# Tuning a helical minibinder against a bacterial peptidase A2 domain protein

The target, a bacterial peptidase A2 domain-containing protein: MNFPYAKVTDISRFPNYKRTLPWIRFGIFNPLSPKKIIYPLGLVDSGSDITFVTHEIGEQLGYDIASVEKGEVIGVGGGNIDVYFHKVGIIVENIKNNKDLYKFVDLIGFTYKDFPLSMPQQTAILGTMGFFNHLNVCFKFPAQITIAQ

The starting binder, 64 residues long: SREARIIRYVYRQYKKIADGEDPNPSEEKKEALRRKARLIYRYGEEEGDEALILEAQRYLRVLR

Modelled complex:
């Protein structure tokens, strides 16, 4: 399954600066309410030990985010972000061809607050726990990311 | 370009508010910044630039 690299405007540096980022659009759902699926943009980040998303996605999926023990403080963009781990469903699919679909449930973090404005505009980080531990990823910079089970 | 400088100015203002360097902006300043964020959103839609759409959404959350 192949996903193109994204060309992202980096407003935080220079107005005409473009970044080439391994963004994918993926599905996220609450296993207790699986009919509601949100499709955020996630950074495929082999440097992250965890997979986590913004708190708004967790709220939209019906999670009581802070009802669990605080899991991890993440140092990002000159700040720390508290993360709360919940059982969350992930879908990786080709939107042009629904025959190829990877689906799993794992511990996914929801943040306590918004990602800092110093980060790129993605709303999810796809890391080792909750993504790479289920999927094989090949980064073919600058053209595409290949994802297989 | 002029549009790029305007967008960068808006980013700096939102970042100062989010970081606590401008903790109590006037209501007039907040509404002016919200209008600029909505223009950036609309520009992102017109250009098919999802990064600009997401950026504008982040700005509006800072001032909600």
């Amino acid at each position: 399954m192949n996903f193109p690299y994204a060309k992202v405007t980096d407003i935080s540096r220079f107005p005409n600066y473009k970044r080439t980022l391994p963004w994918i659009r993926f599905g996220i759902f609450n296993p207790l309410s699986p009919k509601k699926i949100i499709y955020p943009l996630g950074l495929v980040d082999s440097g992250s030990d965890i997979t986590f998303v913004t708190h708004e996605i967790g709220e939209q999926l019906g999670y009581d985010i802070a009802s669990v023990e605080k899991g991890e403080v993440i140092g990002v963009g000159g700040g720390n972000i508290d993360v709360y781990f919940h059982k969350v469903g992930i879908i990786v699919e080709n939107i042009k061809n629904n025959k190829d679909l990877y689906k799993f449930v794992d511990l996914i973090g929801f943040t306590y607050k918004d990602f800092p404005l110093s980060m790129p505009q993605q709303t999810a980080i796809l890391g080792t726990m909750g993504f790479f531990n289920h999927l094989n990823v090949c980064f073919k910079f600058p053209a595409q990311i290949t994802i297989a089970q | 370009s002029r549009e790029a400088r305007i967008i960068r100015y808006v980013y700096r203002q939102y970042k100062k508010i989010a970081d606590g360097e401008d903790p109590n902006p006037s209501e007039e300043k907040k509404e002016a910044l919200r209008r600029k964020a909505r223009l950036i959103y609309r520009y992102g839609e017109e250009e098919g630039d999802e990064a600009l759409i997401l950026e504008a959404q982040r700005y509006l959350r800072v001032l909600r």

The site combines strand residues of the target, including Val8, Thr9, Lys18, Arg25 and Leu41, with two loop stretches, one around Ile11 and Phe14 and the other running from Asp114 to Thr123. The binder meets it mainly with helix 1, helix 3 and the loop leading into helix 3. All structures and binding changes described here come from computation, not from experiment.

Each step makes a few swaps in the template, meaning the best design so far, and is compared with it.

Step 1. The swaps are R8H and E55H. In helix 1, Arg8 only grazes the target's Ile11, Arg13, Phe14 and Pro15. In helix 3, Glu55 lies against target Ile11 and Gln121, hydrogen bonding to the latter. Predicted binding improves, and both swaps enter the template. His8 rests on target Phe14, while His55 gives up Gln121 and sits against Ile11, Met119 and Pro120. The binder's Arg5 also reaches Phe14, and its Tyr14 and Lys15 reach target Leu117, though its Ala4 leaves Pro15. Compact, mostly neutral rings probably suit these greasy surfaces better than long charged chains, but the credit is shared.

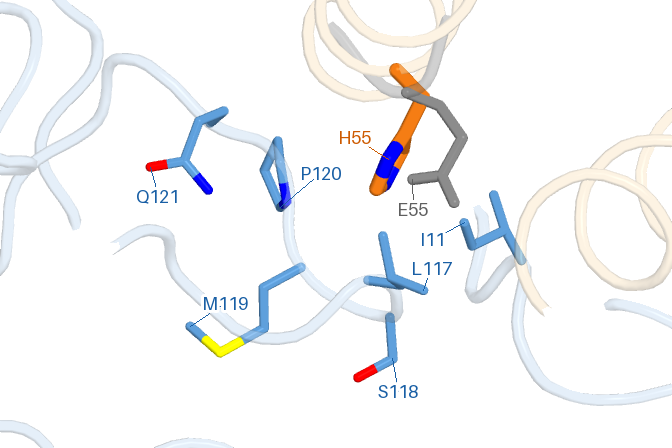
E55H with target Ile11, Met119, Pro120 and Gln121, showing the old side chain in gray, the new one in orange and the target's residues in blue. Dashes in these pictures mark polar contacts in a single prediction; the text follows the consensus of the predictions, so the two can differ.

Step 2. Next come D49H, E50F and H55L. Asp49, in the loop before helix 3, touches target Val8 and hydrogen bonds to Thr9, including its backbone. Glu50 forms a salt bridge with target Arg25 and leans on Leu41, and His55 covers Ile11, Met119 and Pro120. The computed outcome is strongly negative for binding, so the template stays. The variant has no reliable placement on the target. Losing Asp49's hydrogen bonds is one plausible cause among three simultaneous changes.

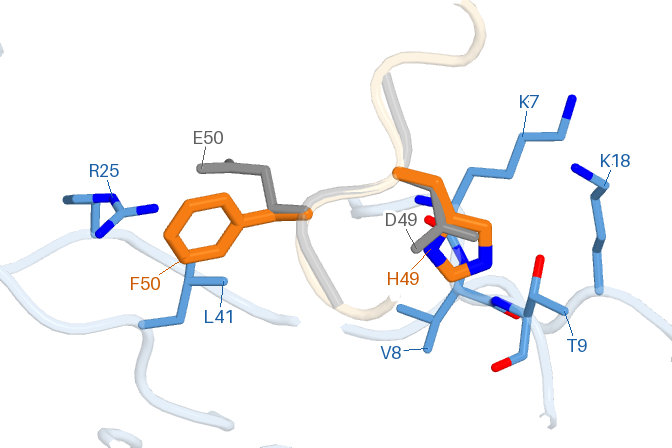
E50F and D49H, overlaid on the earlier design's pose, near target Val8, Thr9, Arg25 and Leu41.

Step 3. D49N changes the residue bonded to target Thr9, and L54A shortens a helix 3 side chain that rests on target Pro120. Predicted binding to the target is much lower, and the pair is dropped. Again, no trustworthy pose emerges. Asparagine is about the size of aspartate but is uncharged and trades an accepting oxygen for a donor group, while alanine offers little surface to a proline ring. Either could be responsible.

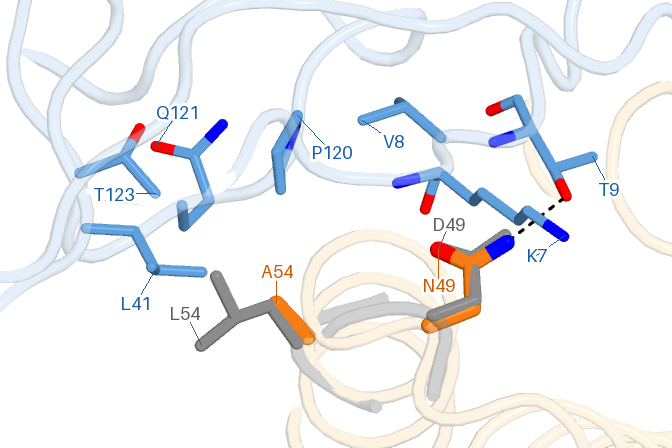
D49N and L54A beside target Val8, Thr9 and Pro120.

Step 4. This step combines Y14V, D19N and Y59F. In helix 1, Tyr14 touches target Leu117 and Asp19 has no lasting target contact. In helix 3, Tyr59 just brushes target Ile11. Together they give a predicted affinity that is greatly improved, and all three are carried forward. Val14 keeps the Leu117 contact, Phe59 settles against both Ile11 and Leu117, and Asn19 stays clear of the target. Shedding hydroxyl groups may make it easier to bury this hydrophobic patch, although no swap is tested alone.

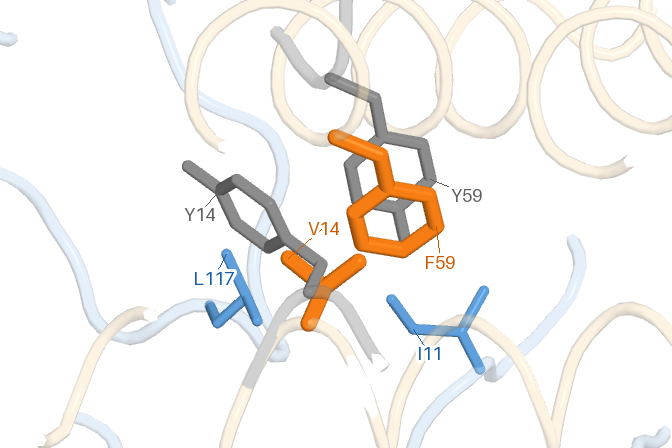
Y59F and Y14V with target Ile11 and Leu117.

Step 5. Both L54M and R58F fall in helix 3. Leu54 sits on target Pro120. Arg58 lies along target Leu117 and Gln121 and hydrogen bonds to the backbone of Phe115, Pro116 and Met119. With these installed, the design is expected to be a far inferior binder, and neither is kept. Met54 spreads to target Leu41 and Thr123. Phe58 retains the packing but cannot donate hydrogen bonds. The binder's Val14 and Phe59 also slip off Leu117, and its Ala51 off Pro120, suggesting that arginine's hold on the backbone helps seat the surrounding residues.

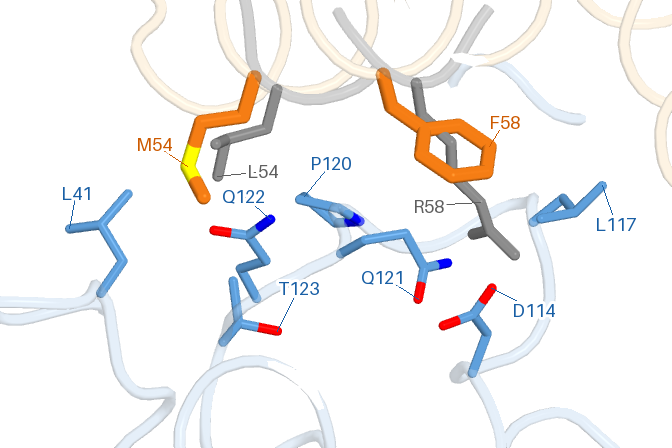
R58F and L54M among target Leu41, Leu117, Pro120, Gln121 and Thr123.

Step 6. K15L and A18V are in helix 1, where Lys15 touches target Leu117 and Ala18 makes no regular contact with the target. Modelled binding improves, and the template takes both. Leu15 keeps the contact with Leu117, and Val18 remains off the interface. The contacts are essentially unchanged, so the explanation is tentative: leucine may be a better neighbor for another leucine than a charged lysine is.

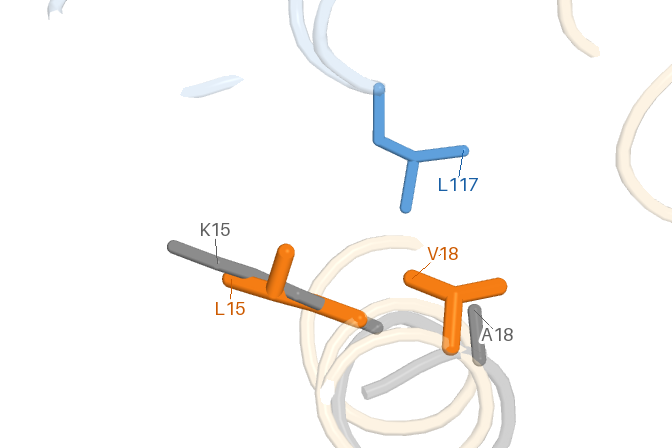
K15L and A18V with target Leu117.

Step 7. The swaps are G44A and E50A. Gly44, in helix 2, stays away from the target, while Glu50 pairs with target Arg25 and touches Leu41. Against the template, the computed result is positive for binding, and both are adopted. Ala44 makes no contact and Ala50 only skims Arg25 and Leu41. The binder's Glu47 loses its own salt bridge, to target Lys18, while its Ala51 gains target Val8. Exposed salt bridges often contribute little, and alanine favors helices far more than glycine does, so a steadier fold may outweigh the lost charge pairs.

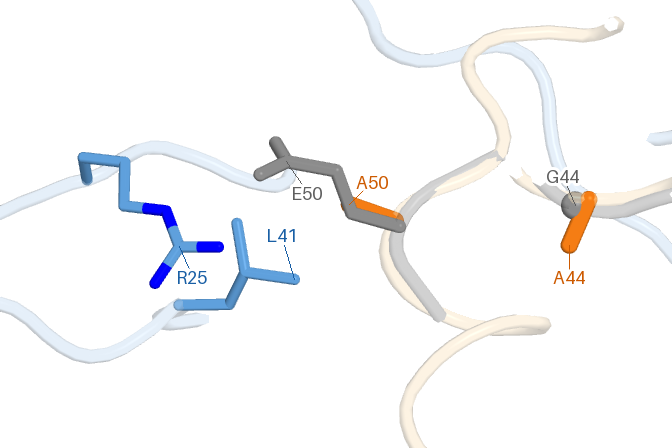
E50A and G44A with target Arg25 and Leu41.

Step 8. Q13K in helix 1 comes with V62G in helix 3, and neither original residue has a persistent target contact. For this pair, predicted binding is much lower, and the template is unchanged. The new residues do not engage the target either, so contacts cannot explain the result. Glycine may loosen the end of helix 3, just beyond Arg58 and Phe59.

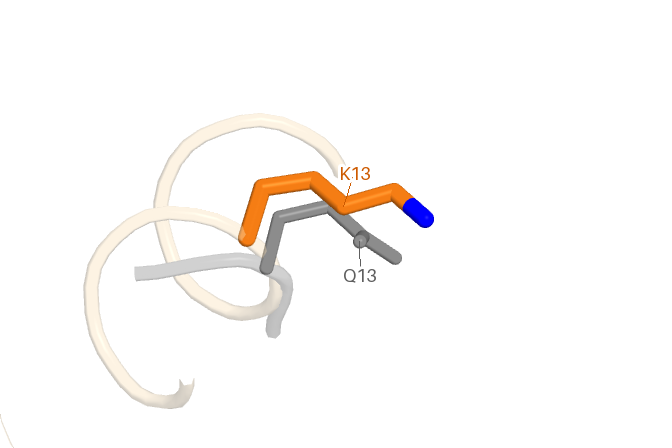
Q13K, with no target residue near enough to be drawn.

Step 9. V14L and A51L enlarge two nonpolar residues. Val14 touches target Leu117, and Ala51, early in helix 3, sits against target Val8 and Pro120. The modelled affinity is compromised, and the swaps are set aside. Leu51 adds target Trp23 and Leu41, and the binder's Ser1 and Ala4 pick up target Tyr17 and Phe14. However, Leu14 hardly reaches Leu117, and the binder's Asp49 leaves Val8. Extra bulk at position 51 may nudge the binder out of its seat, so new contacts need not mean a better fit.

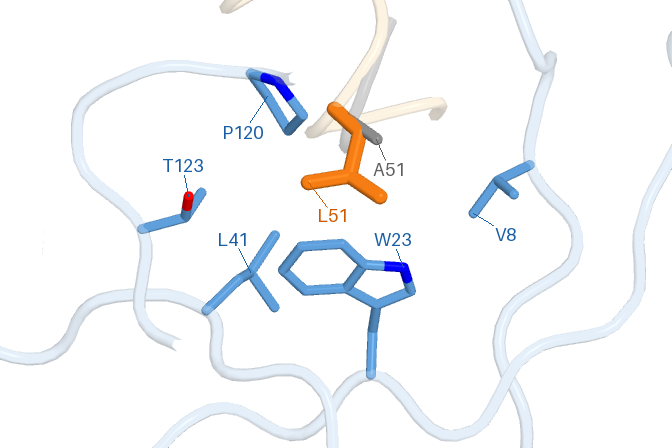
A51L among target Val8, Trp23, Leu41 and Pro120.

Step 10. L52Y and R58Y put two tyrosines into helix 3. Leu52 rests on target Thr9, and Arg58 bonds to the backbone of the target loop around Pro116. The variant is predicted to be a much poorer binder and is discarded. Tyr52 still touches Thr9. Tyr58 stays against target Leu117 and Gln121 and hydrogen bonds to Asp114, but the backbone bonds disappear, and the binder's Tyr11 loses target Ser118. A hydroxyl seems a poor substitute for arginine's broad fan of donors, though Tyr52 may share the blame.

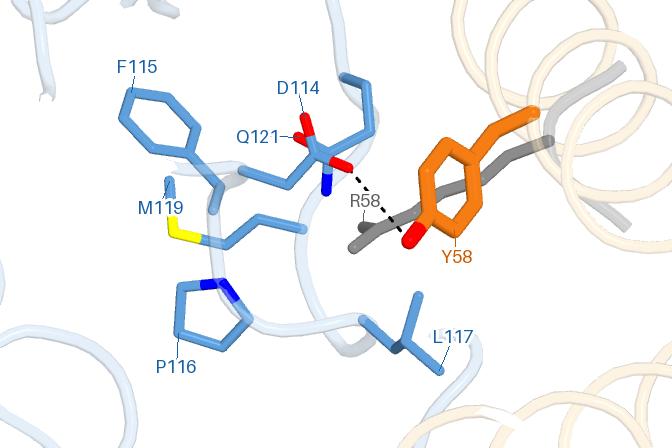
R58Y with target Asp114, Phe115, Pro116, Leu117, Met119 and Gln121.

Step 11. Here the swaps are A51R and F59W. Ala51 touches target Val8 and Pro120, and Phe59 touches Ile11 and Leu117. Predicted binding suffers badly, and the template stands. Arg51 keeps its neighbors, adds target Trp23 and hydrogen bonds to the Thr9 backbone, while the binder's Leu54 gains target Leu41. Trp59, though, makes only glancing contact with Ile11 and Leu117. Both new side chains may be too large, and arginine also brings a charge into mostly nonpolar surroundings.

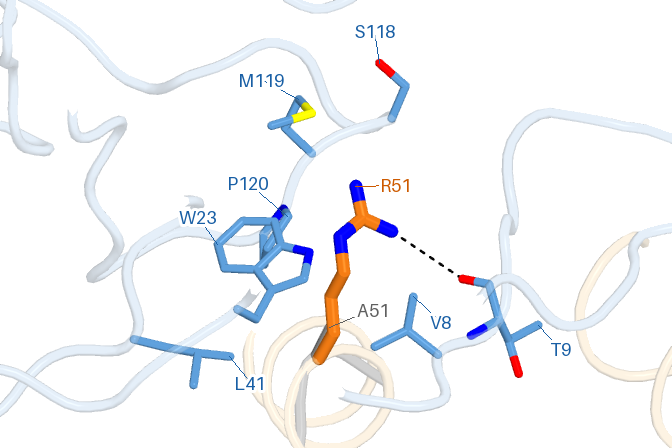
A51R with target Val8, Thr9, Trp23 and Pro120.

Step 12. Y43I replaces a helix 2 residue that grazes target Lys18, and D49Y replaces the loop residue that touches target Val8 and bonds to Thr9. The computed effect on binding is sharply negative, so both are left behind. Ile43 has no steady contact, and Tyr49 lies on target Lys7 with no hydrogen bond to Thr9. Along with the histidine and asparagine variants, this points to a need for a short carboxylate at position 49, although each came with other swaps.

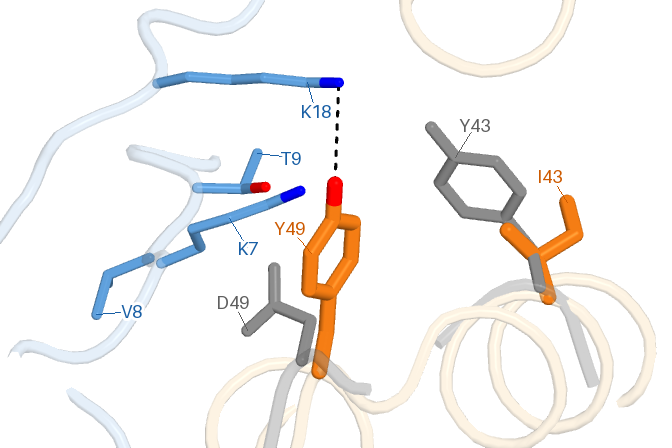
D49Y and Y43I near target Lys7, Val8, Thr9 and Lys18.

Step 13. Y11N and H55Q alter residues that reach both target loops. Tyr11, in helix 1, spans target Ile11, Ser12, Leu117 and Ser118, while His55 meets Ile11, Met119 and Pro120. Binding is predicted to be far lower, and the pair is not kept. No dependable pose is found. Both swaps trade a flat ring for a polar amide, probably leaving the hydrophobic center of the site poorly covered.

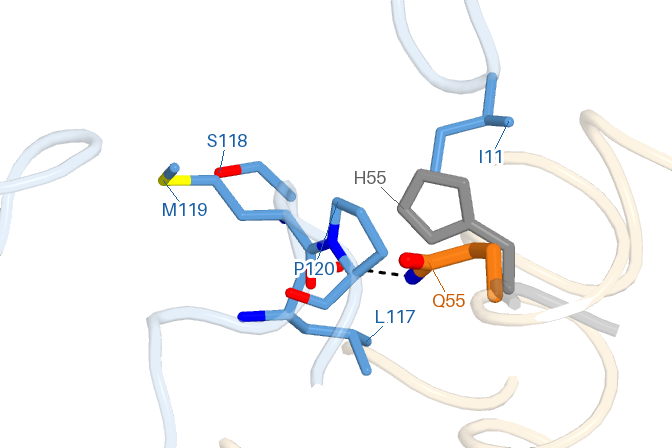
H55Q with target Ile11, Met119 and Pro120.

Step 14. Y11V changes the tyrosine bridging the target's Ile11 and Leu117 loops, and R61A changes a helix 3 residue that lightly brushes target Gln121 and Gln122. The expected affinity is severely compromised, and the template holds. Val11 touches only target Ile11, and Ala61 has no regular contact. Since Arg61 was marginal, the lost bridge is the likelier cause: valine is hydrophobic but, like asparagine, lacks tyrosine's reach.

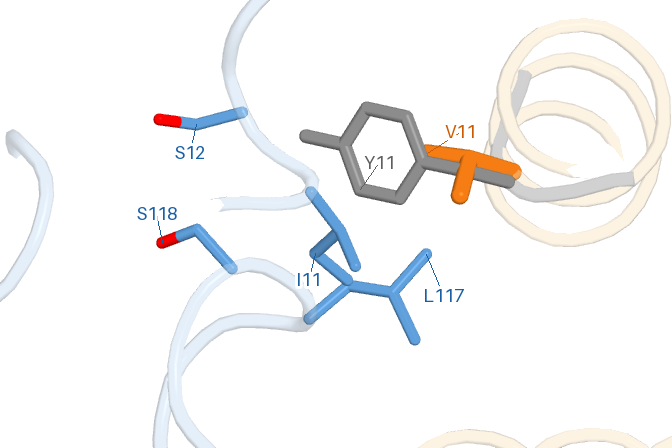
Y11V with target Ile11, Ser12, Leu117 and Ser118.

Step 15. Y43E is paired with L52Y. Tyr43 has a faint contact with target Lys18, and Leu52 lies on target Thr9. The model makes this a far inferior binder, and it is dropped. Glutamate could in principle pair with Lys18, but there is no credible pose to inspect. Both positions have now changed in two strongly unfavorable variants, so crowding by Tyr52 and the loss of Tyr43 are both possible causes.

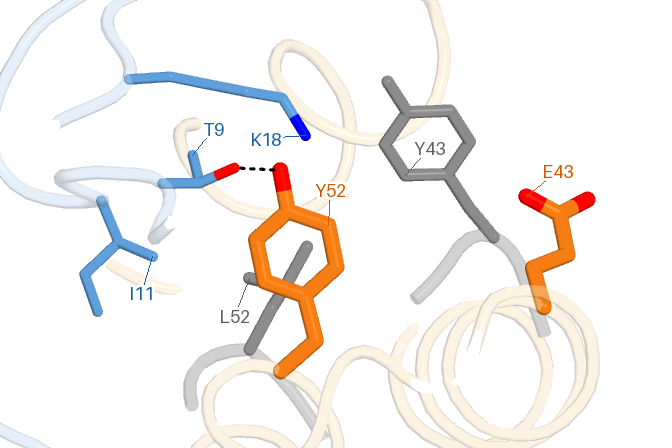
L52Y and Y43E near target Thr9, Ile11 and Lys18.

Step 16. R58Y and F59W now appear together. Arg58 grips the backbone of target Phe115, Pro116 and Met119, and Phe59 rests on Ile11 and Leu117. Computed binding suffers, and the template remains. Tyr58 again exchanges the backbone bonds for one to target Asp114, and Trp59 merely grazes Ile11. The binder's Val18 takes over from Val14 on target Leu117, and its Leu54 gains Leu41. The drop is milder than in steps 10 and 11, hinting that L52Y and A51R carried costs of their own.

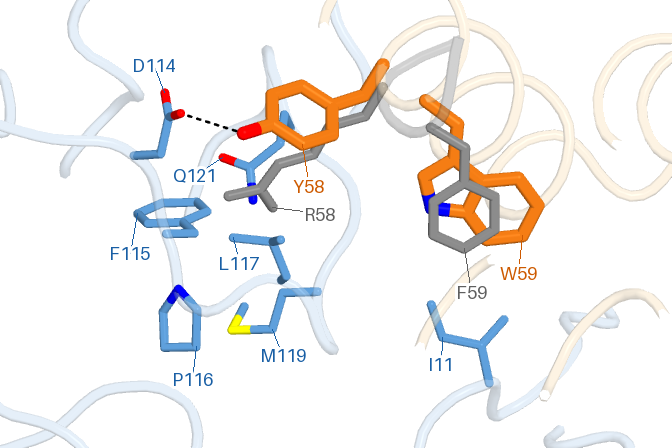
R58Y and F59W with target Ile11, Asp114, Phe115, Pro116, Leu117 and Met119.

Step 17. The swaps are A4K and L54V. Ala4, early in helix 1, touches target Asn16, and Leu54 sits on target Pro120. Against the template, the prediction is heavily negative for binding, and neither is adopted. Lys4 keeps Asn16, but Val54 moves from Pro120 to Gln122. The binder's Ala51 gains target Trp23, and its His55 forms backbone bonds to Leu117 and Met119 while losing its packing on Met119. Arg58 loses its bonds to target Pro116 and Met119. With alanine and methionine also appearing in weaker variants, leucine's shape may be what keeps helix 3 aligned.

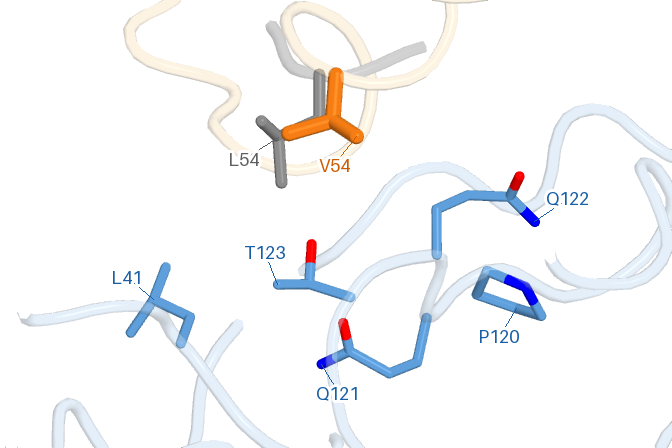
L54V with target Pro120, Gln121 and Gln122.

The best design overall is the template from step 7, carrying R8H, Y14V, K15L, A18V, D19N, G44A, E50A, E55H and Y59F. It is predicted to bind far better than the starting design, with a confidently modelled interface.

Its sequence: SREARIIHYVYRQVLKIVNGEDPNPSEEKKEALRRKARLIYRYAEEEGDAALILHAQRFLRVLR

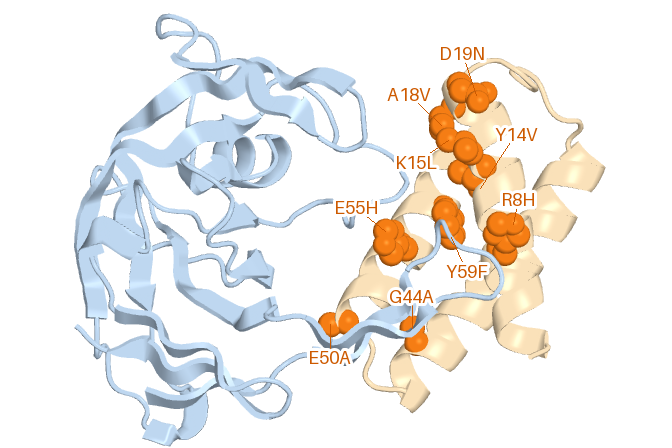
The whole final complex, with the target in pale blue, the binder in pale orange and side chains that differ from the start as orange spheres.

So what does this target want? The predictions favor a close-fitting, mostly nonpolar cover over its Ile11, Leu117 and Pro120. On the binder, that means a long aromatic at position 11 to bridge the two loops, valine and leucine at 14 and 15, histidine at 55 and phenylalanine at 59. A small alanine at 51 and leucines at 52 and 54 complete the fit, with His8 resting on target Phe14. The predictions also favor two polar anchors: the binder's Asp49 on target Thr9, and its Arg58 on the backbone of target Phe115, Pro116 and Met119. The salt bridges to target Lys18 and Arg25 appear dispensable.

The predictions argue against replacing either anchor, shrinking Tyr11, reshaping Leu54, adding bulk at 51, 52 or 59, and putting glycine into helix 3. Because the swaps always came in groups, these preferences are firmest where different variants at one position agree.